# Substitutions in an antibody Fv directed at thioredoxin-dependent peroxiredoxin

Target, a bacterial thioredoxin-dependent peroxiredoxin (residues unprefixed): MALKEGDKAPDFTLPGDDGKPLSLKKLRGKKIVLYFYPKDDTPGCTKEACGFRDSYAALKRKKVEVIGVSKDSVERHARFKEKYDLPFPLVSDEGGEAIQAYGVWKKKSLYGRSFMGIERSTFLIDEKGVLRGIWRKVKVGGHVEEVEAAIKAL

Starting Fv (heavy chain H: and light chain L:, each numbered sequentially): VH: QVQLVQSGAEVKKPGSSVKVSCKASGGTFDDNKINWVRQAPGQGLEWMGGIGPFFDITNYAQKFQGRVTITADKSTSTAYMELSSLRSEDTAVYYCARGPDRKVGVGVSRDVWGQGTTVTVSS VL: QSVLTQPPSASGTPGQRVTISCSGSSSNIISRGVNWYQQLPGTAPKLLIYDNNQRPSGVPDRFSGSKSGTSASLAISGLQSEDEADYYCAAYDNSLLSRVFGGGIKLTVL

Backbone model:
């Protein structure tokens, strides 16, 4: 069944870029922007991460945390974070636990070939762990502004 | 080997702007961030900002937000740093630098710095 | 005033091992890679160490980096007269959302 606004955000505990476990449920009391992206250090994923980075001061003032998730290793996340000065955690979901729970593992097509991959998606989660915004098939241009507007409307 | 060649020294009045250029020769910098670092006389290094590998992705030190604009021209492999509303405290040597390429083999993995551009702000 | 603190000066004699320190916090050194830069008089800085302990091509192995807790260190073994320079630590700071340099340390070779 697809997640909808008002559902409880699926919980997970997975390693962050620092090698330490990050547990979504231990972040109660903060709004969470949880976004899923295909792969570290690629053009679209870099633009998206840098967009959230550039808004991060404003987001932190509103008690919002940003968390990025991909199937990249802890080591690749650490390198990506350092290369682009990302101030927020990146979660390594090599096993696809959170990716499957959020329904973002989708059939994709590139140059006539089909493969499975992460559909770029963002989830806005309130202080009680409830989904308040869901964006699927995200186009990077203008997306951070959309998320900021949704946060303001809470 | 890539070299970064900067524009020449400038003398400016308070309240004006300066635009320093940084041209890559012997290669390009489209996969590498160009950073701008300044050094006032007798002082340490201060990061001002940079422009990332896609040339429309910038990051500015909070101190300079609103006064600094960093741009790039892909066709000429040239980055620019413009600092507005100059004050005497902006007197410094301004450097551009390309970070190390961790994907390149031995011999090309170190950073590259321009020669520096002296900007003097006085009345 | 930088969030990365370095003593203003250090000295050593040729052949000695010298350790240069850099103090920071959980918003920088603990969670971010530390770089070290050497600046010879009248010249642009150059990278000696990146990502805490990695040497770029061409940097002698007598230069080494490490970190522990909120502190980072640059060690120079077999000190040479050519090592007389200013040395800066640098890291990204998650609170300032900026790269920061330490205040620099002037190393004198006696």

All structures and binding effects below were predicted computationally, and none was measured.

## Round 1: H:N59->Y and L:R32->K

H:N59 in CDR-H2 lay against R53. L:R32 in CDR-L1 hydrogen-bonded to the K81 and L86 backbones, formed a salt bridge with E82, and rested against K81 despite their shared charge.

Predicted binding under these substitutions was impaired, and the starting design was kept. The variant could not be placed reliably on the target, so contacts offered no explanation.

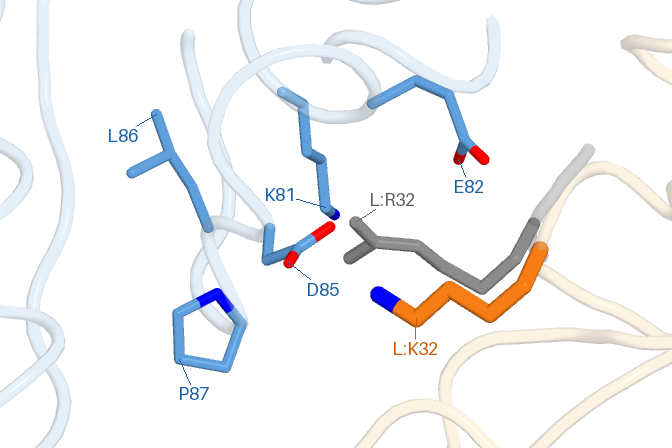
L:R32->K overlaid on the earlier pose, with the old side chain gray, the new one orange, and target residues K81, E82 and L86 blue. The close-ups each come from a single predicted structure, whose polar contacts are dashed; the text goes by what most predictions agree on, which may be fewer bonds.

## Round 2: H:T58->R and L:R32->I

H:T58 in CDR-H2 made a backbone hydrogen bond to R53, while L:R32 engaged K81, E82 and L86.

The change seemed to hurt modelled binding, and the starting design again stood. No dependable pose emerged. Isoleucine lacks arginine's polar group, but its effect could not be separated from that of H:T58->R.

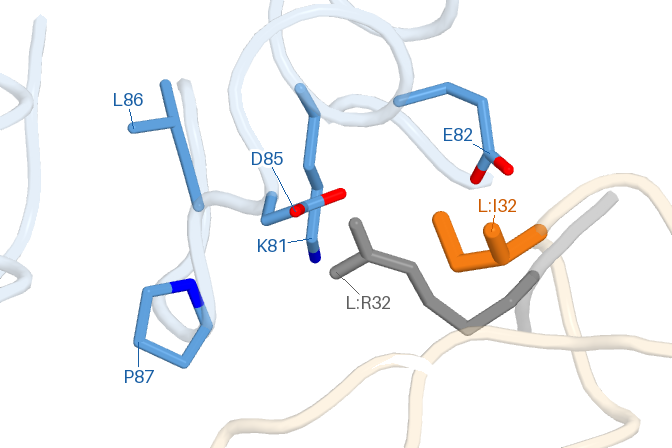
L:R32->I overlaid on the earlier pose, near target residues K81, E82 and L86.

## Round 3: L:G33->R

L:G33 in CDR-L1 only grazed E82.

For this substitution, binding was expected to rise sharply, and the variant became the best design so far. L:R33 formed a salt bridge with E75 and met E82 through packing and a backbone hydrogen bond. Reaching two glutamates on one helical face probably outweighed both the nearby positive charge of R79 and the loss of the salt bridge between L:R99 and E82.

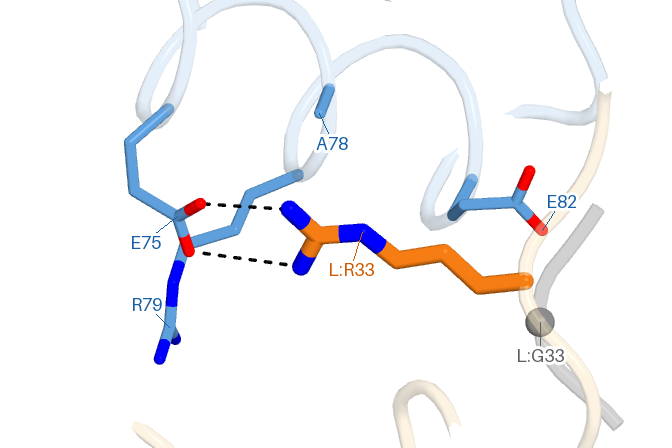
L:G33->R with target residues E75, A78, R79 and E82.

## Round 4: L:R32->I

L:R32 still bonded to the K81 and L86 backbones, lay along K81 and paired with E82.

Introducing isoleucine alone brought a steep decline in predicted binding, and it was not retained. The complex could not be modelled with confidence. A short hydrocarbon side chain can neither donate hydrogen bonds nor pair with glutamate, which plausibly cost the binder an anchor.

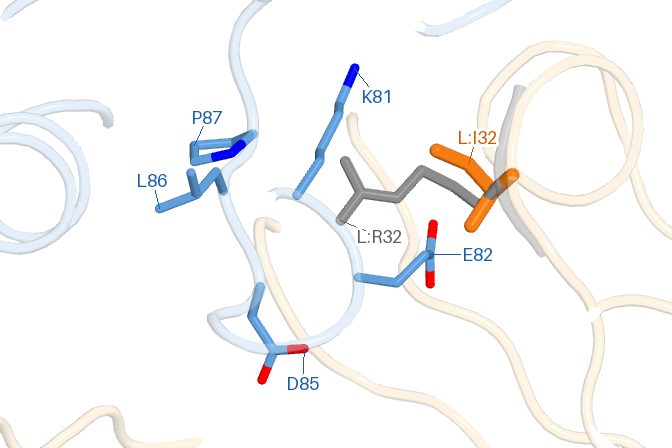
L:R32->I superposed on the earlier pose, beside target residues K81, E82 and L86.

## Round 5: H:D56->Y and L:Y92->R

H:D56 in CDR-H2 formed a salt bridge with K47, and L:Y92 in CDR-L3 lay against D85 and P87.

Computed binding under this pair was severely impaired, and both were dropped. The Fv adopted a different pose, in which H:Y56 had no stable partner. L:R92 touched D85 and hydrogen-bonded to the E82 and K83 backbones. Loss of the K47 salt bridge or of aromatic packing on P87 may have contributed.

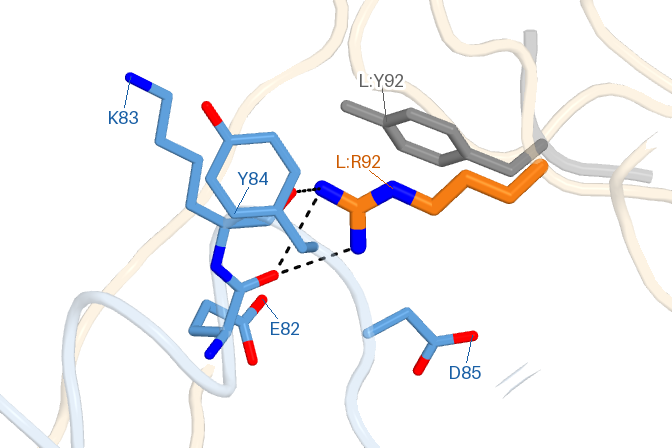
L:Y92->R with target residues E82, K83 and D85, the old binder overlaid on the new pose.

## Round 6: L:R33->P and L:Y92->W

L:R33 spanned E75 and E82, and L:Y92 covered D85 and P87.

The change appeared to hurt predicted binding badly and was set aside. No reliable placement was found. Proline removes the positive charge and constrains the loop, while tryptophan needs more room than tyrosine, so either could have disrupted the fit.

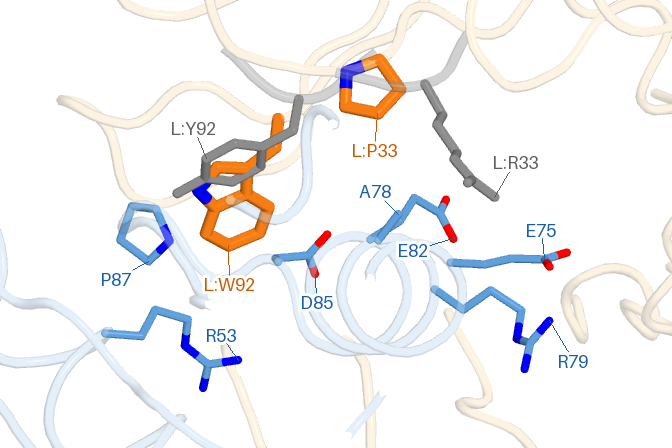
L:R33->P and L:Y92->W with target residues E75, E82, D85 and P87.

## Round 7: H:G52->I and L:I30->E

H:G52 in CDR-H2 made only marginal contact with Y84, and L:I30 in CDR-L1 had no consistent partner on the target.

For this pair, the model expected binding to rise substantially, and both joined L:R33 in the best design so far. H:I52 packed against K83 and Y84, and L:E30 formed a salt bridge with K20. H:F55 took over the P43 and Y84 contacts from H:F54 and H:P53, respectively, and L:R99 regained its salt bridge with E82. Filling the space left by glycine and adding a complementary charge were both plausible gains, although their shares were unresolved.

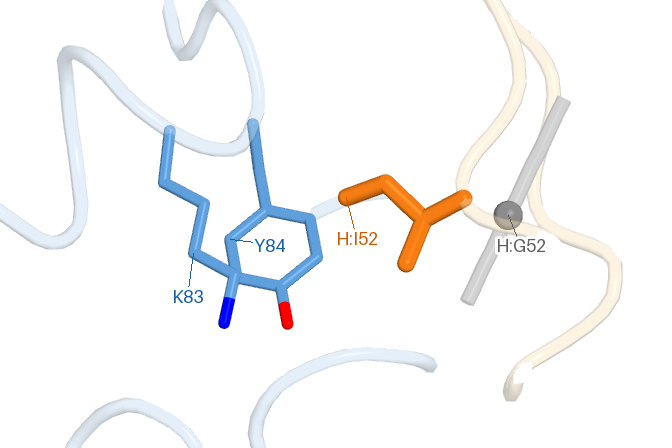
H:G52->I with target residues K83 and Y84.

## Round 8: H:I52->L

H:I52 rested against both K83 and Y84.

Introducing leucine gave a decline in predicted binding, so isoleucine stayed. H:L52 touched only Y84, and H:F55 lost its own Y84 contact, although L:D51 no longer sat near the like-charged E75. Because leucine and isoleucine are isomers, the result suggested that the position of the branch mattered beyond hydrophobic bulk.

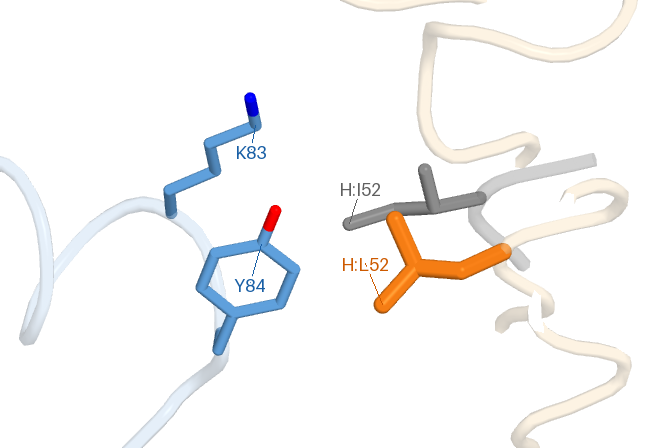
H:I52->L with target residues K83 and Y84.

## Round 9: H:N59->Y

In the best design so far, H:N59 lay against R53 and hydrogen-bonded to D85.

Modelled binding with tyrosine was impaired, and asparagine was kept. H:Y59 contacted R53, Y84 and D85 and bonded to the K83 backbone, but the hydrogen bond to D85 was gone. A compact polar partner for that carboxylate was apparently worth more than broader packing.

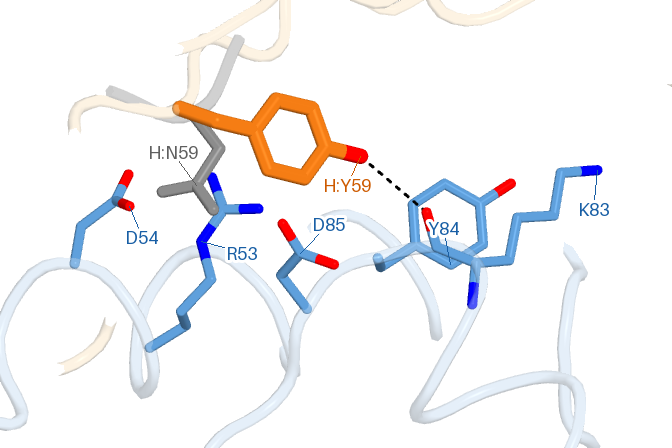
H:N59->Y with target residues R53, K83, Y84 and D85.

## Round 10: L:N94->D

L:N94 in CDR-L3 lightly brushed Y56, K60, L86 and P87.

The change seemed to hurt greatly in the prediction and was not carried forward. L:D94 retained faint contact with K60 and P87, a local difference too small to explain the result. However, L:R32 lost its K81 backbone hydrogen bond and E82 salt bridge, suggesting that the added negative charge disturbed neighbouring CDR-L1.

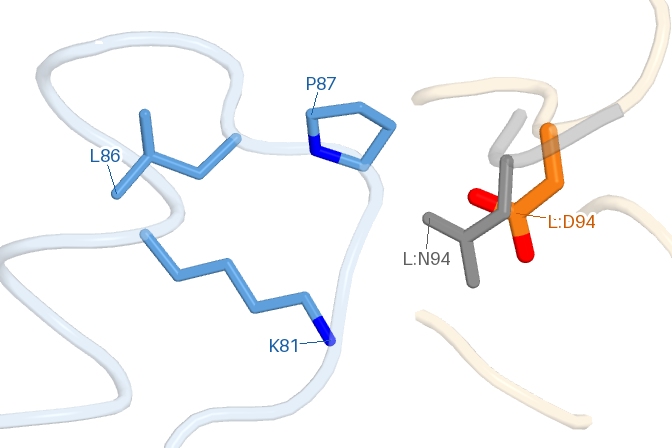
L:N94->D with target residues K81, L86 and P87.

## Round 11: L:L97->V

L:L97 in CDR-L3 sat against Y56, A57 and P87.

For valine, binding was expected to hold about level, and the best design so far kept leucine. The shorter L:V97 reached only P87, implying that the contacts with Y56 and A57 contributed little.

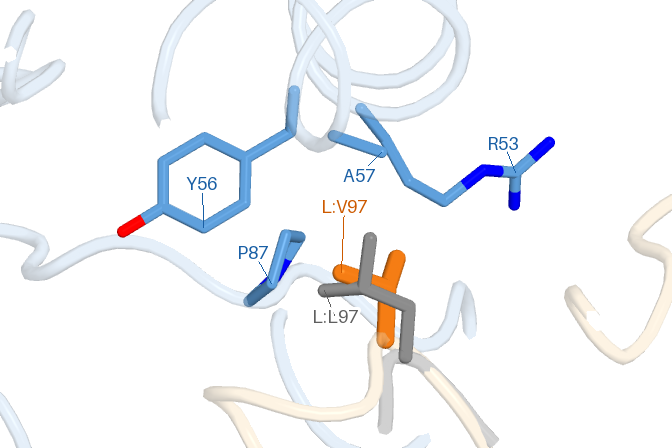
L:L97->V with target residues Y56, A57 and P87.

## Round 12: H:K33->Y and L:R99->H

H:K33 in CDR-H1 formed a salt bridge with D85. L:R99 in CDR-L3 paired with both E82 and D85, lay against D85 and bonded to the E82 backbone.

Introducing both substitutions lowered predicted binding, and neither was retained. H:Y33 hydrogen-bonded to R53, while L:H99 touched and hydrogen-bonded to D85. Neither position kept a salt bridge, and L:E30 lost its pairing with K20. Largely neutral rings probably complemented the acidic patch less well, although neither substitution was tested alone.

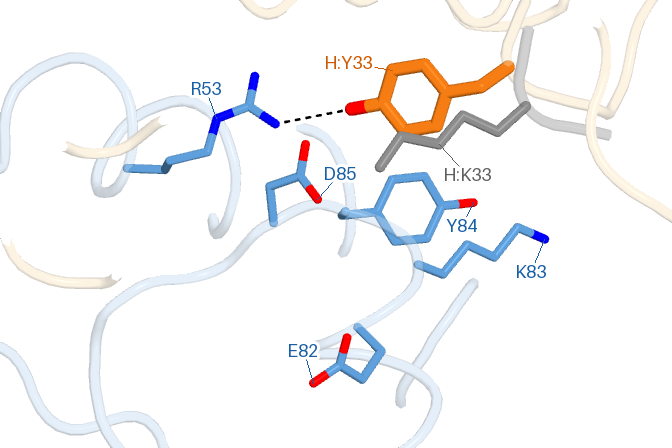
H:K33->Y with target residues R53, E82 and D85.

## Round 13: L:E30->D and L:R32->V

L:E30 paired with K20, and L:R32 engaged K81, E82 and L86.

Predicted binding under this pair was impaired, leaving the best design so far unchanged. L:D30 kept the K20 salt bridge and added a backbone hydrogen bond, whereas L:V32 scarcely reached K81. L:R33 left E82 for A78, L:N35 bonded to E82, and H:R102 settled against R79. The missing arginine contacts were the likelier cause, given round 4, but a contribution from L:D30 could not be excluded.

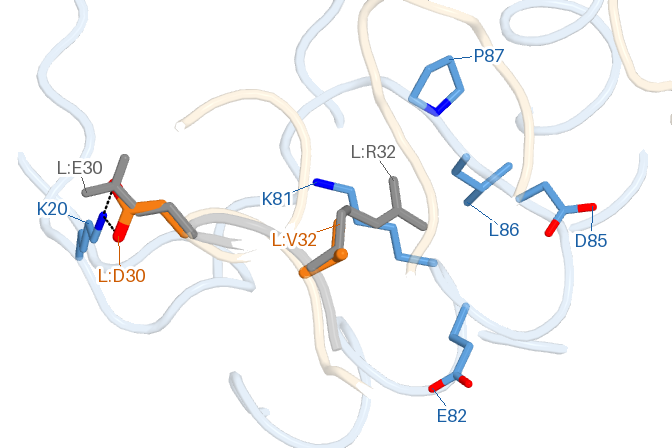
L:R32->V and L:E30->D with target residues K20, K81, E82 and L86.

## Round 14: H:D31->N and H:R102->K

H:D31 in CDR-H1 formed a salt bridge with K83 but lay near the acidic D41. H:R102 in CDR-H3 sat close to another positive charge, R79.

The change seemed to do essentially nothing to computed binding and was not adopted. H:N31 only grazed K83, H:K102 had no persistent contact, and L:R99 no longer packed against D85. Relief of repulsion may have offset the losses, or both positions may have mattered little.

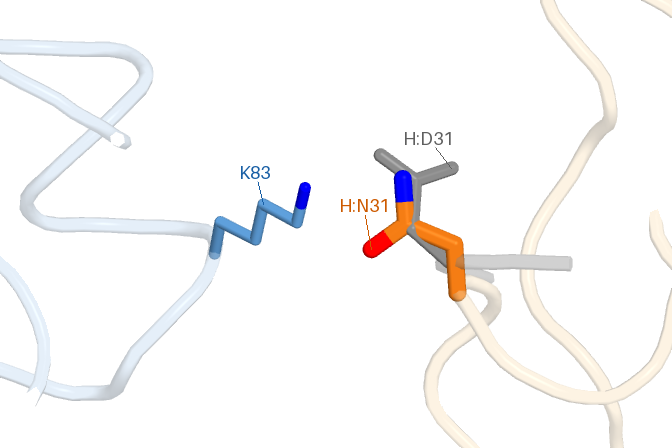
H:D31->N with target residue K83.

## Round 15: L:R32->W

L:R32 lay along K81, paired with E82 and donated hydrogen bonds to the K81 and L86 backbones.

For tryptophan, the model expected binding to fall, and arginine remained. L:W32 spread over K81, E82, D85 and L86 without those polar bonds, and L:R33 lost its hold on E82. Aromatic surface appeared unable to replace the interactions of the guanidinium group.

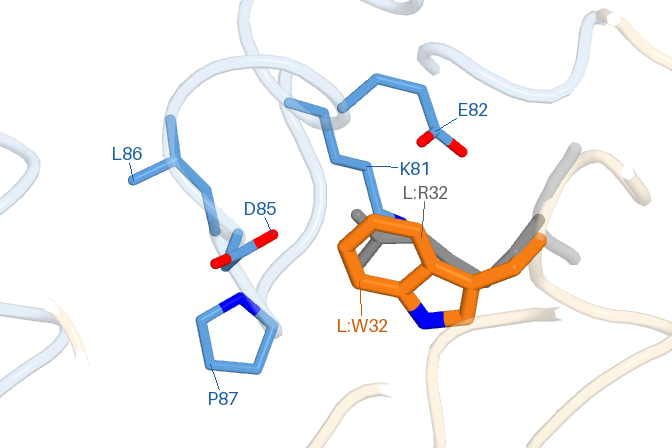
L:R32->W with target residues K81, E82, D85 and L86.

## Final design: L:G33->R, H:G52->I and L:I30->E

The round 7 variant was the best overall and was predicted to bind far better than the start, with a confidently modelled interface.

Final Fv: VH: QVQLVQSGAEVKKPGSSVKVSCKASGGTFDDNKINWVRQAPGQGLEWMGGIIPFFDITNYAQKFQGRVTITADKSTSTAYMELSSLRSEDTAVYYCARGPDRKVGVGVSRDVWGQGTTVTVSS VL: QSVLTQPPSASGTPGQRVTISCSGSSSNIESRRVNWYQQLPGTAPKLLIYDNNQRPSGVPDRFSGSKSGTSASLAISGLQSEDEADYYCAAYDNSLLSRVFGGGIKLTVL

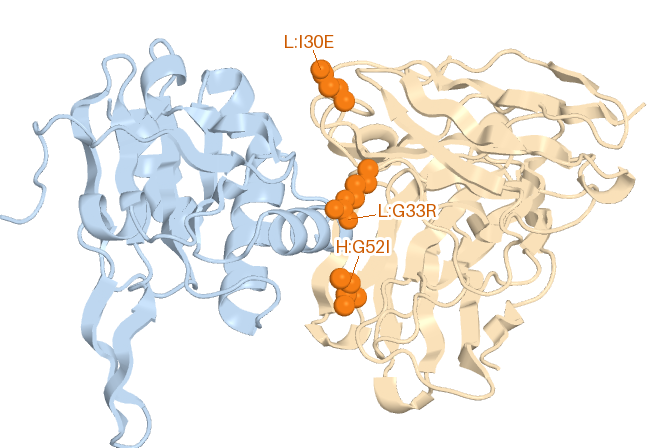
The final complex, with the target pale blue, the binder pale orange, and side chains that differ from the start as orange spheres.

## What the predictions favored

The predictions favored long, positively charged side chains facing the target's E75, E82 and D85, supplied by L:R32, L:R33, L:R99 and H:K33. Single substitutions supported the first two, whereas the last two were only changed together. L:R32 also bonded to the target backbone, and every variant that replaced it fared worse.

Around this charged core, the preferred design had isoleucine at H:52 against K83 and Y84, a small amide at H:59 bonding to D85, and tyrosine at L:92 over D85 and P87. Glutamate at L:30 complemented K20, although its contribution, like that of L:Y92, was never isolated. A smaller hydrophobic residue was tolerated at L:97, as were the paired conservative changes at H:31 and H:102.

The predictions argued against trading polar bonds for aromatic bulk at L:32 or H:59, moving the side-chain branch at H:52, and placing aspartate at L:94, even though that position made little direct contact with the target.